# Substitutions in a minibinder against a DUF3263 domain-containing protein

The target was the DUF3263 domain-containing protein from Mycolicibacterium hippocampi, possibly a single domain of it.

Target sequence: MQRMQTCSDINAEHQPDDVERAMIEFVRRWHSYGGGPACTIFVEFGITERDFFSRTLALLKTDYTAARLSSATIALMQNVCLWRLDAR

Starting binder sequence: MSIEELLEEMEEVLRRVKKELRKYRPELIRMFERGSGGEIRKAWSKLFSFYWKFRYYARKGDEEKAREYYEKFKKEARRFIEVFAEEIEKNR

The predicted pose of the binder on its target:
């Protein structure tokens, strides 16, 4: 709880900022490869892979994401996020 | 300085630090695999957390809080450089 989950502020109507959009795009690109390397995530976003996938999972539930990606793609991205979170 | 200008400065700092971290990616991977490098992880995460908090308060229009986190970001960026250099040297 030290990071006070910023994803708790993410509701369906949340509009992602530039960094949050980059997180969504990263998972879009990497989901078929298992979600991406932890060291790369650390360097690019400055957070643990747990925080990264937790935040991205919340972003995937927003209207913004639903308007841009197919439900099938969103489901695959959600699955990899959950897999990375559960594997820990 | 405007909030936008402060944001641009912080993003430039992050871009420069990321560039350095990428240069040491093989060392970082080895350190993390050995269970070391925790001080780099903590310092980088802390620096990014101040950046995220700046953006949060700026988005809410709370310029006083945003400027507070900008100052914290600046201080932590200087500290990160020291931590990074020490950890890399320690793991040569």
């Amino acid at each position: 709880m030290q990071r006070m989950q910023t994803c708790s502020d993410i509701n369906a109507e949340h509009q992602p900022d530039d960094v949050e959009r980059a997180m969504i795009e990263f998972v879009r690109r990497w989901h078929s490869y298992g979600g991406g390397p932890a060291c790369t995530i650390f360097v690019e976003f400055g957070i643990t892979e747990r925080d990264f996938f937790s935040r991205t999972l919340a972003l995937l539930k927003t209207d913004y994401t639903a308007a841009r990606l197919s439900s099938a793609t969103i489901a695959l991205m959600q699955n990899v996020c959950l897999w990375r979170l559960d594997a820990r | 300085m405007s909030i936008e200008e402060l944001l641009e400065e912080m993003e430039e700092v992050l871009r420069r630090v990321k560039k350095e971290l990428r240069k040491y990616r093989p060392e970082l991977i080895r350190m993390f695999e050995r269970g070391s490098g925790g001080e780099i992880r903590k310092a980088w995460s802390k620096l990014f957390s101040f950046y995220w908090k700046f953006r949060y308060y700026a988005r809410k229009g709370d310029e006083e809080k945003a400027r507070e986190y900008y100052e914290k970001f600046k201080k932590e960026a200087r500290r990160f450089i020291e931590v990074f250099a020490e950890e890399i040297e320690k793991n040569r």

All structures and binding effects described here were computed rather than measured, and however plausible, they remain predictions.

## Design 1: R59Y

Tyrosine replaced R59 in helix 2 of the starting binder, which could not be placed reliably on the target, so the arginine had no assignable contacts. Predicted binding was reduced. The variant's placement was also uncertain, and the starting sequence remained the current lead.

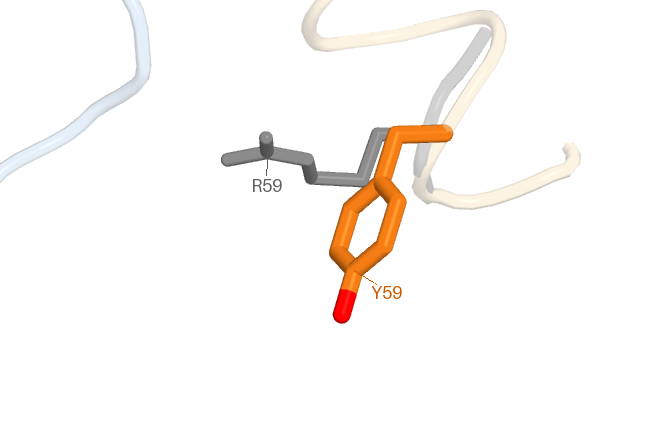
R59Y, with the old binder laid onto the new pose, the old side chain gray and the new one orange; target residues, blue in close-ups, are too distant to appear here. The close-ups each come from a single predicted structure, whose polar contacts are dashed; the discussion ignores those that don't recur across predictions.

## Design 2: K18L

In helix 1, binder K18, whose partners were unknown, became leucine. The design underperformed the current lead in silico. A positive charge had been removed, but without a dependable complex its role could not be judged.

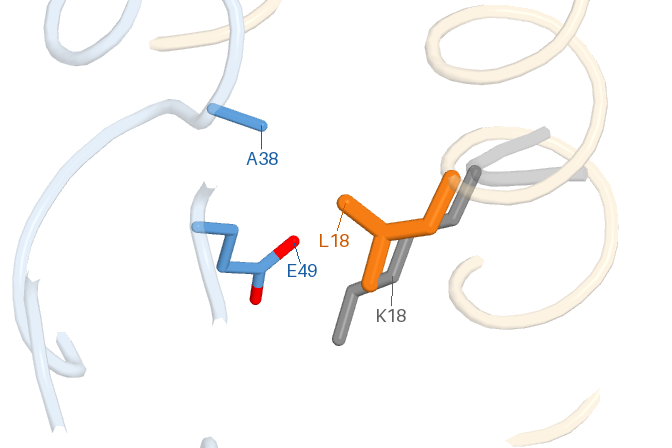
K18L, with the old binder laid onto the new pose and target A38 and E49 drawn.

## Design 3: R22L

Binder R22, another helix 1 residue without established contacts, was changed to leucine. Predicted binding was essentially unchanged. The binding mode stayed unresolved, and the substitution was not kept.

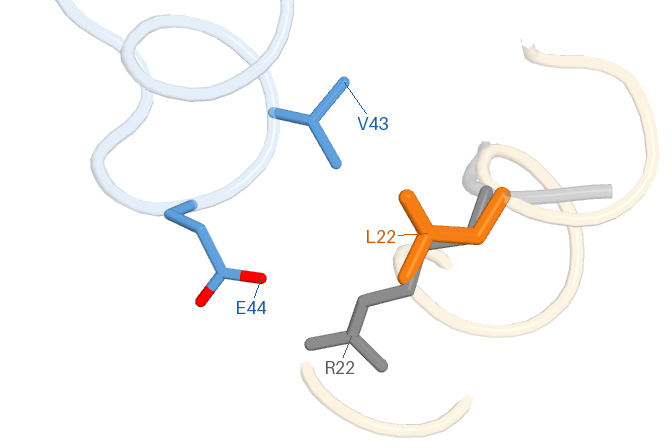
R22L with target V43 and E44.

## Design 4: W52N

A small, polar asparagine took the place of binder W52 in helix 2, for which no partners could be assigned. Predicted affinity held about level. No trustworthy interface emerged, and the current lead stood.

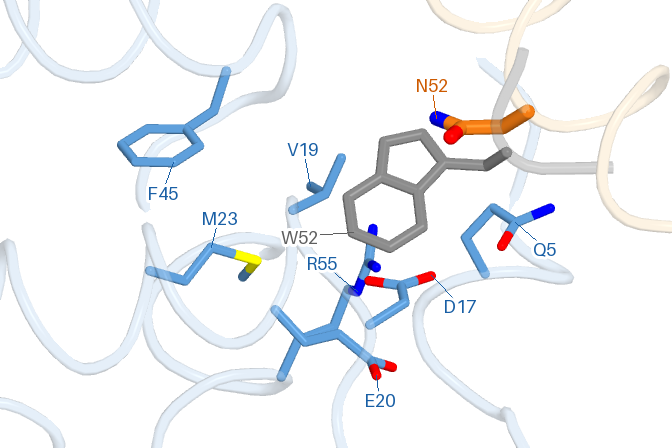
W52N with target residues including D17, V19, E20 and F45.

## Design 5: K18R

Binder K18, still without defined contacts, was exchanged for arginine. Predicted affinity fell. The charge was conserved, but the complex was too uncertain to show why the larger head group fared worse.

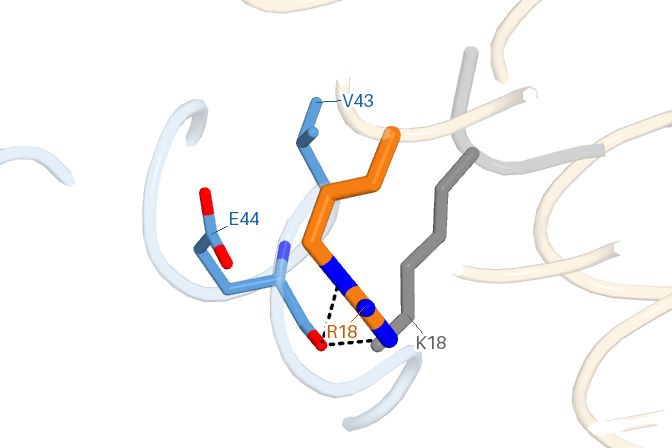
K18R with target V43 and E44.

## Design 6: S45N

Binder S45 in helix 2, whose position against the target was unsettled, became asparagine. This was a poorer predicted binder than the current lead. It too lacked a reliable docking arrangement, leaving the result unexplained.

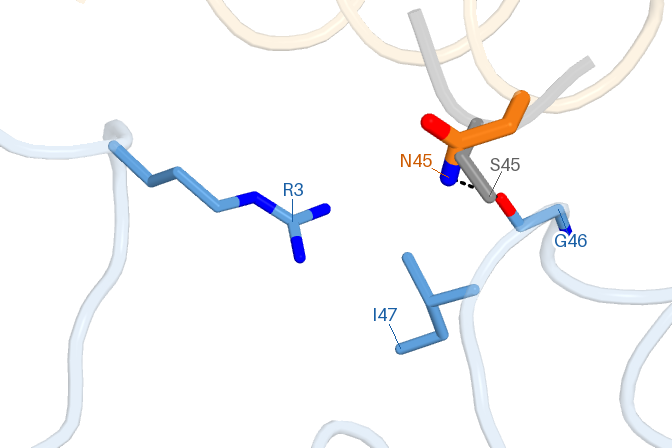
S45N with target R3, G46 and I47.

## Design 7: K18F

An aromatic phenylalanine replaced binder K18, which had no known partner. Predicted binding was reduced, and the placement remained doubtful. Lysine had now fared better than aliphatic, aromatic and basic alternatives.

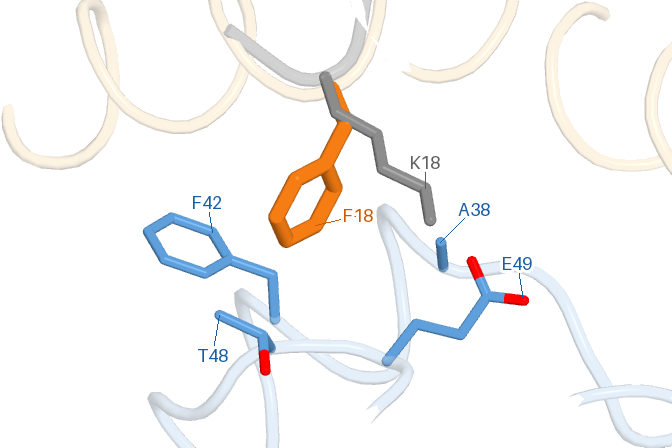
K18F, with the old binder laid onto the new pose and target A38, F42, T48 and E49 drawn.

## Design 8: R59V

Binder R59, its contacts undetermined, was shortened to valine. The variant underperformed in silico and gave no credible complex. Valine's low helix propensity may have contributed, although that would not account for the tyrosine result. The starting sequence was still the current lead.

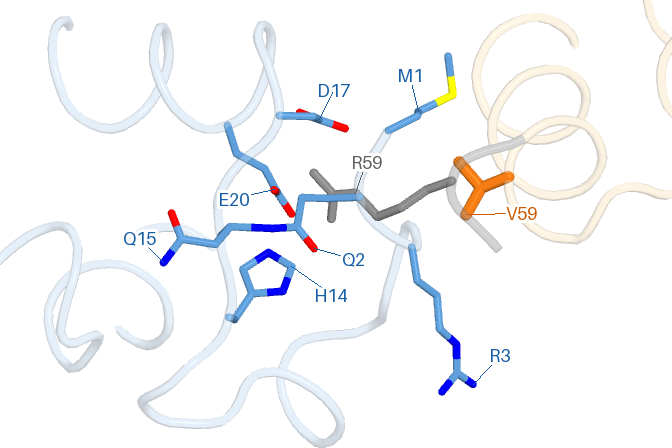
R59V with target residues including Q15, D17 and E20.

## Design 9: R25L

Leucine replaced binder R25, a helix 1 residue with no assignable contacts. Predicted binding was improved, and this design became the current lead.

The binder could now be placed with confidence, with L25 resting against target C39. Cysteine is fairly hydrophobic, so a compact nonpolar side chain probably suited this helical patch better than a long, charged one that is costly to remove from water.

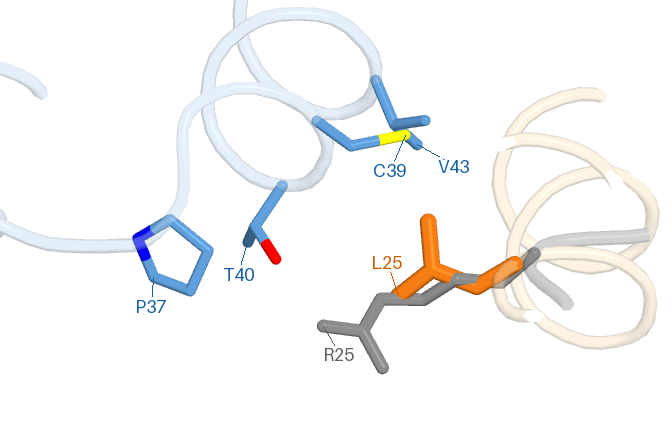
R25L with target P37, C39, T40 and V43.

## Design 10: S45Y

On the R25L background, tyrosine replaced binder S45, which only grazed target F42 and G46. Predicted affinity rose sharply, and the substitution was carried forward.

Y45 lay against target F42, G46, I47 and T48, covering the end of a helix and the loop after it. Binder W52 also gained contact with target I47. The broad ring probably filled space that serine could not reach, helped by the absence of a side chain on G46, which lets a flat group approach the backbone.

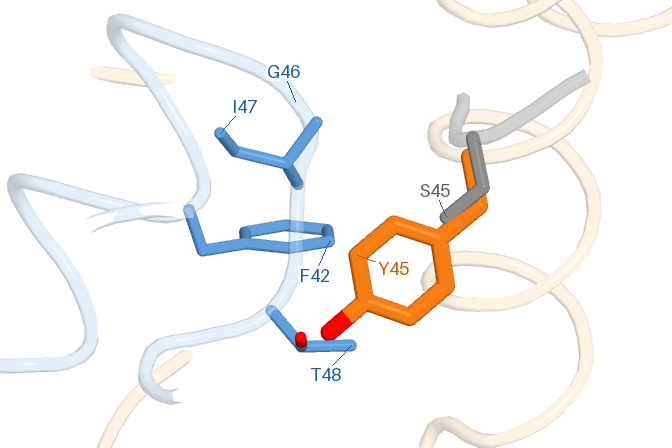
S45Y with target F42, G46, I47 and T48.

## Design 11: F48V

Binder F48 in helix 2, which sat against target F45 and G46, was cut down to valine. Predicted binding was about the same, and the current lead kept its phenylalanine.

V48 reached only G46. Binder W44 gained contact with target G46 but lost its packing and backbone hydrogen bond with V43, while binder Y51 parted from target V19. The contacts did not explain why these losses cost so little.

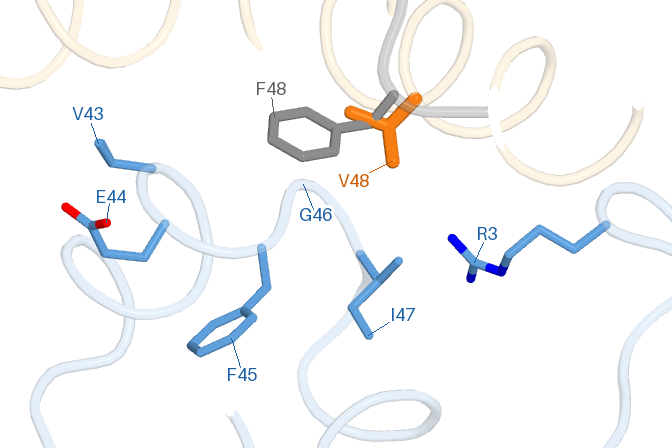
F48V with target residues including V43, F45 and G46.

## Design 12: Y45T

Threonine replaced binder Y45, which had spanned target F42, G46, I47 and T48. The result was a far poorer predicted binder, and tyrosine was retained.

T45 merely brushed F42 and G46, much as serine had. All three residues carry a hydroxyl, so tyrosine's advantage most likely came from the reach and surface of its ring. Asparagine had not helped either, although it was tried before the binder had a defined placement.

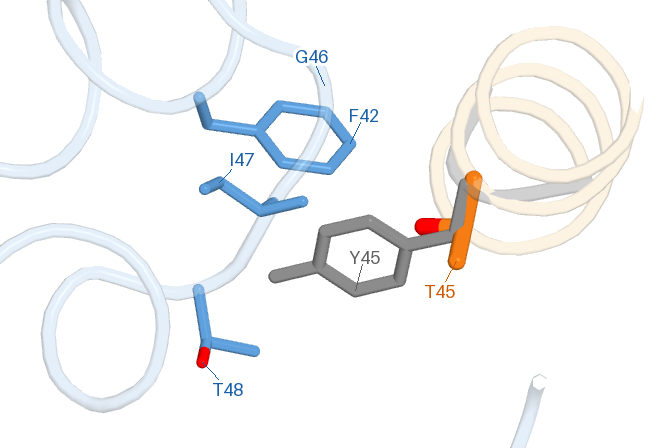
Y45T with target F42, G46, I47 and T48.

## Design 13: R22Y

Binder R22, which formed a salt bridge with target E44 in the current lead, became tyrosine. The design outperformed that lead in silico, and R22Y was carried forward with R25L and S45Y.

Y22 packed against target V43 and E44 and hydrogen-bonded to E44. Elsewhere, binder Y51 lost contact with target V19, and binder R59 lost its salt bridge to target E20. Tyrosine plausibly helped by adding nonpolar contact while preserving a polar link to the glutamate. Leucine, which cannot make that link, had been neutral on the starting background.

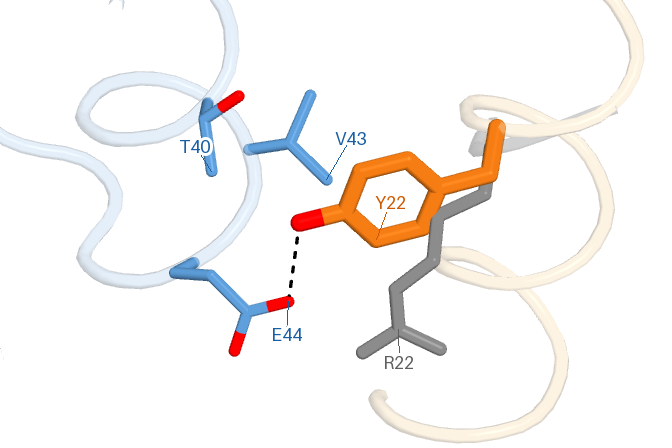
R22Y with target T40, V43 and E44.

## Design 14: L28F

Binder L28 in helix 1, which touched target C39, was enlarged to phenylalanine. Predicted affinity fell, so leucine stayed.

F28 reached both C39 and V43, but binder Y22, L25 and Y45 lost their packing against target E44, C39 and G46, respectively. Binder W52 and R59 gained hydrogen bonds to the target backbone at F45 and Q15, respectively, and R59 regained its salt bridge to E20. The larger ring probably shifted the binder enough to disturb packing that mattered more than these additions.

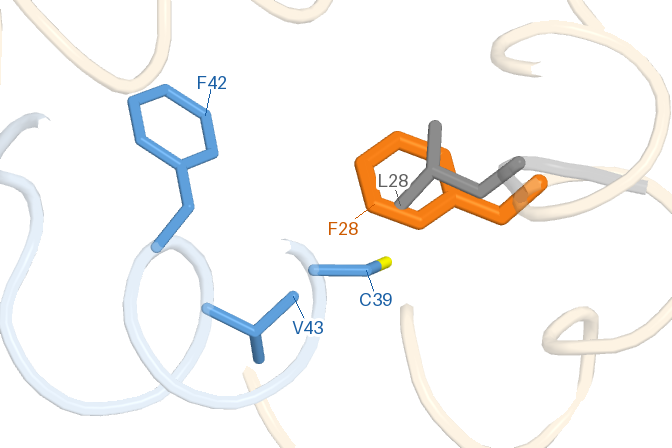
L28F with target C39, F42 and V43.

## Design 15: S49Y

Tyrosine was substituted for binder S49, a helix 2 residue in contact with target R3. Predicted binding showed no clear change, and the current lead stood.

Y49 made only glancing contact with target Q2. Unlike the ring at position 45, this one apparently found little surface to cover, lying beside the loop at the start of the target chain.

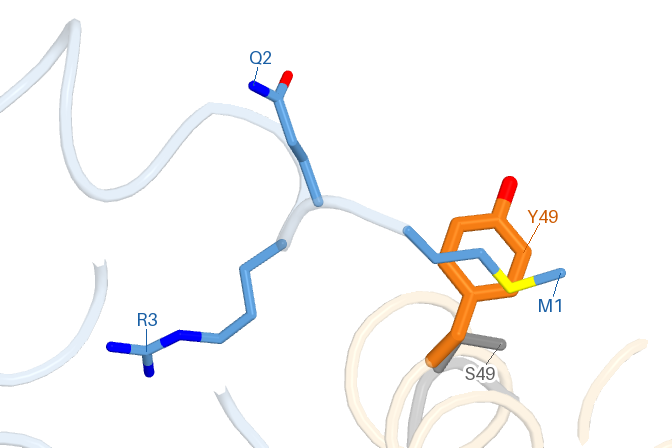
S49Y with target M1, Q2 and R3.

## Design 16: K18R

Arginine again replaced binder K18, which now lay along target V43 and E44, forming a salt bridge with E44 and a hydrogen bond to its backbone. Predicted binding was reduced relative to the current lead, and lysine was kept.

R18 preserved those interactions and added a hydrogen bond to the backbone of target V43, while binder W44 lost its own bond to that backbone. The two side chains may have competed for one carbonyl. Together with the earlier substitutions here, this suggested a need for both positive charge and a small head group.

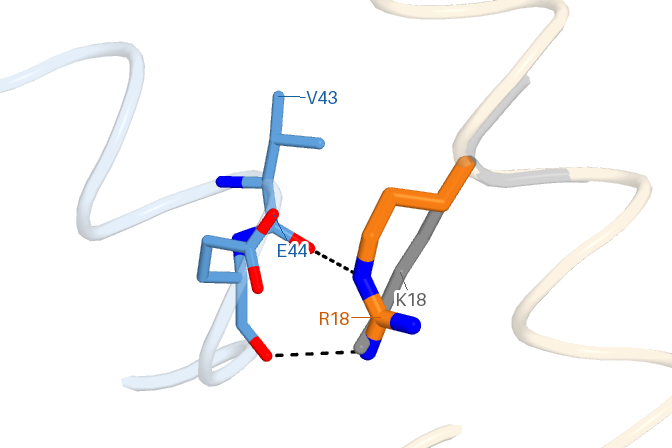
K18R with target V43 and E44.

## Design 17: W44Y

Binder W44 in helix 2, which packed against target F42 and V43 and hydrogen-bonded to the backbone of both, became tyrosine. Predicted affinity was effectively unchanged, and the substitution was not adopted.

Y44 kept the packing and the bond to V43, lost the bond to F42, and added contact with target G46. Binder R59 gained a hydrogen bond to the backbone of target Q15. Either aromatic hydrogen-bond donor seemed able to serve here.

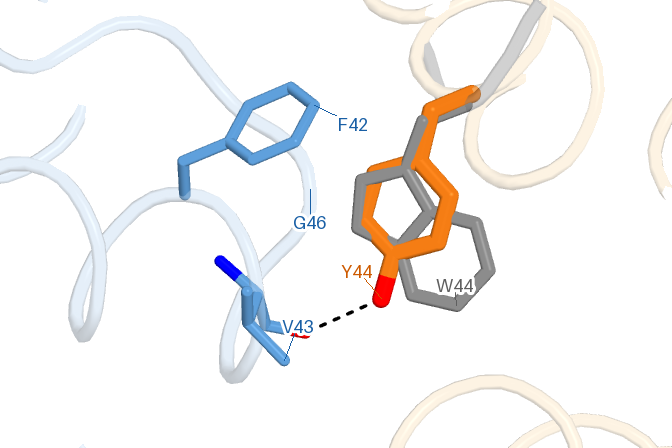
W44Y with target F42, V43 and G46.

## The design with R22Y, R25L and S45Y

The best design overall was design 13, a far better predicted binder than the starting sequence, with a confidently modelled interface.

Final binder sequence: MSIEELLEEMEEVLRRVKKELYKYLPELIRMFERGSGGEIRKAWYKLFSFYWKFRYYARKGDEEKAREYYEKFKKEARRFIEVFAEEIEKNR

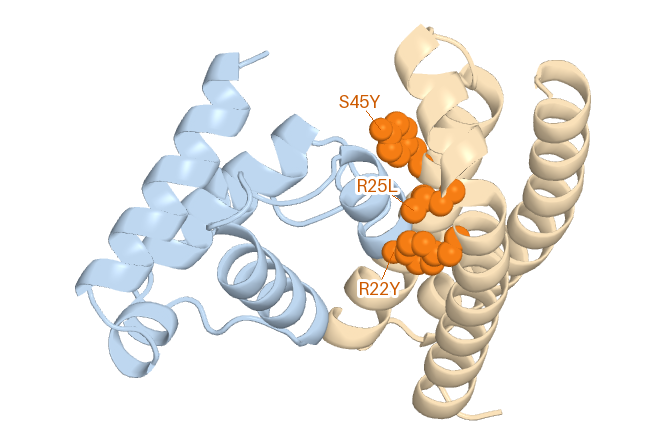
The whole final complex, with the target pale blue, the binder pale orange and the substituted side chains Y22, L25 and Y45 as orange spheres.

## What this target wants from a binder

The predictions favored a largely nonpolar grip on the target's helix and loop from C39 to T48. Binder L25, L28, I29 and F32 gathered around target C39, and binder L21 met target V43. Leucine was preferred to arginine at position 25 and to phenylalanine at 28. The largest effects came at binder position 45, where tyrosine covered target F42 and the G46 to T48 loop.

At target V43 and E44, the models favored side chains that combined packing with polar bonds, namely lysine at binder position 18 and tyrosine at 22. Binder W44 and F48 also lined the interface but tolerated tyrosine and valine, respectively. Farther along helix 2, binder S49, W52 and K53 met target R3, while binder R55 paired with target D17 and D18, and R59 with D17. The value of these outer contacts was less certain, because W52 and R59 were varied only before the binder was reliably placed, and K53 and R55 were never varied.

The predictions argued against a small polar residue at binder position 45, extra bulk at 28, and replacing K18 or, more tentatively, R59. They also cautioned against accepting new hydrogen bonds or salt bridges at the expense of established packing between target C39 and G46.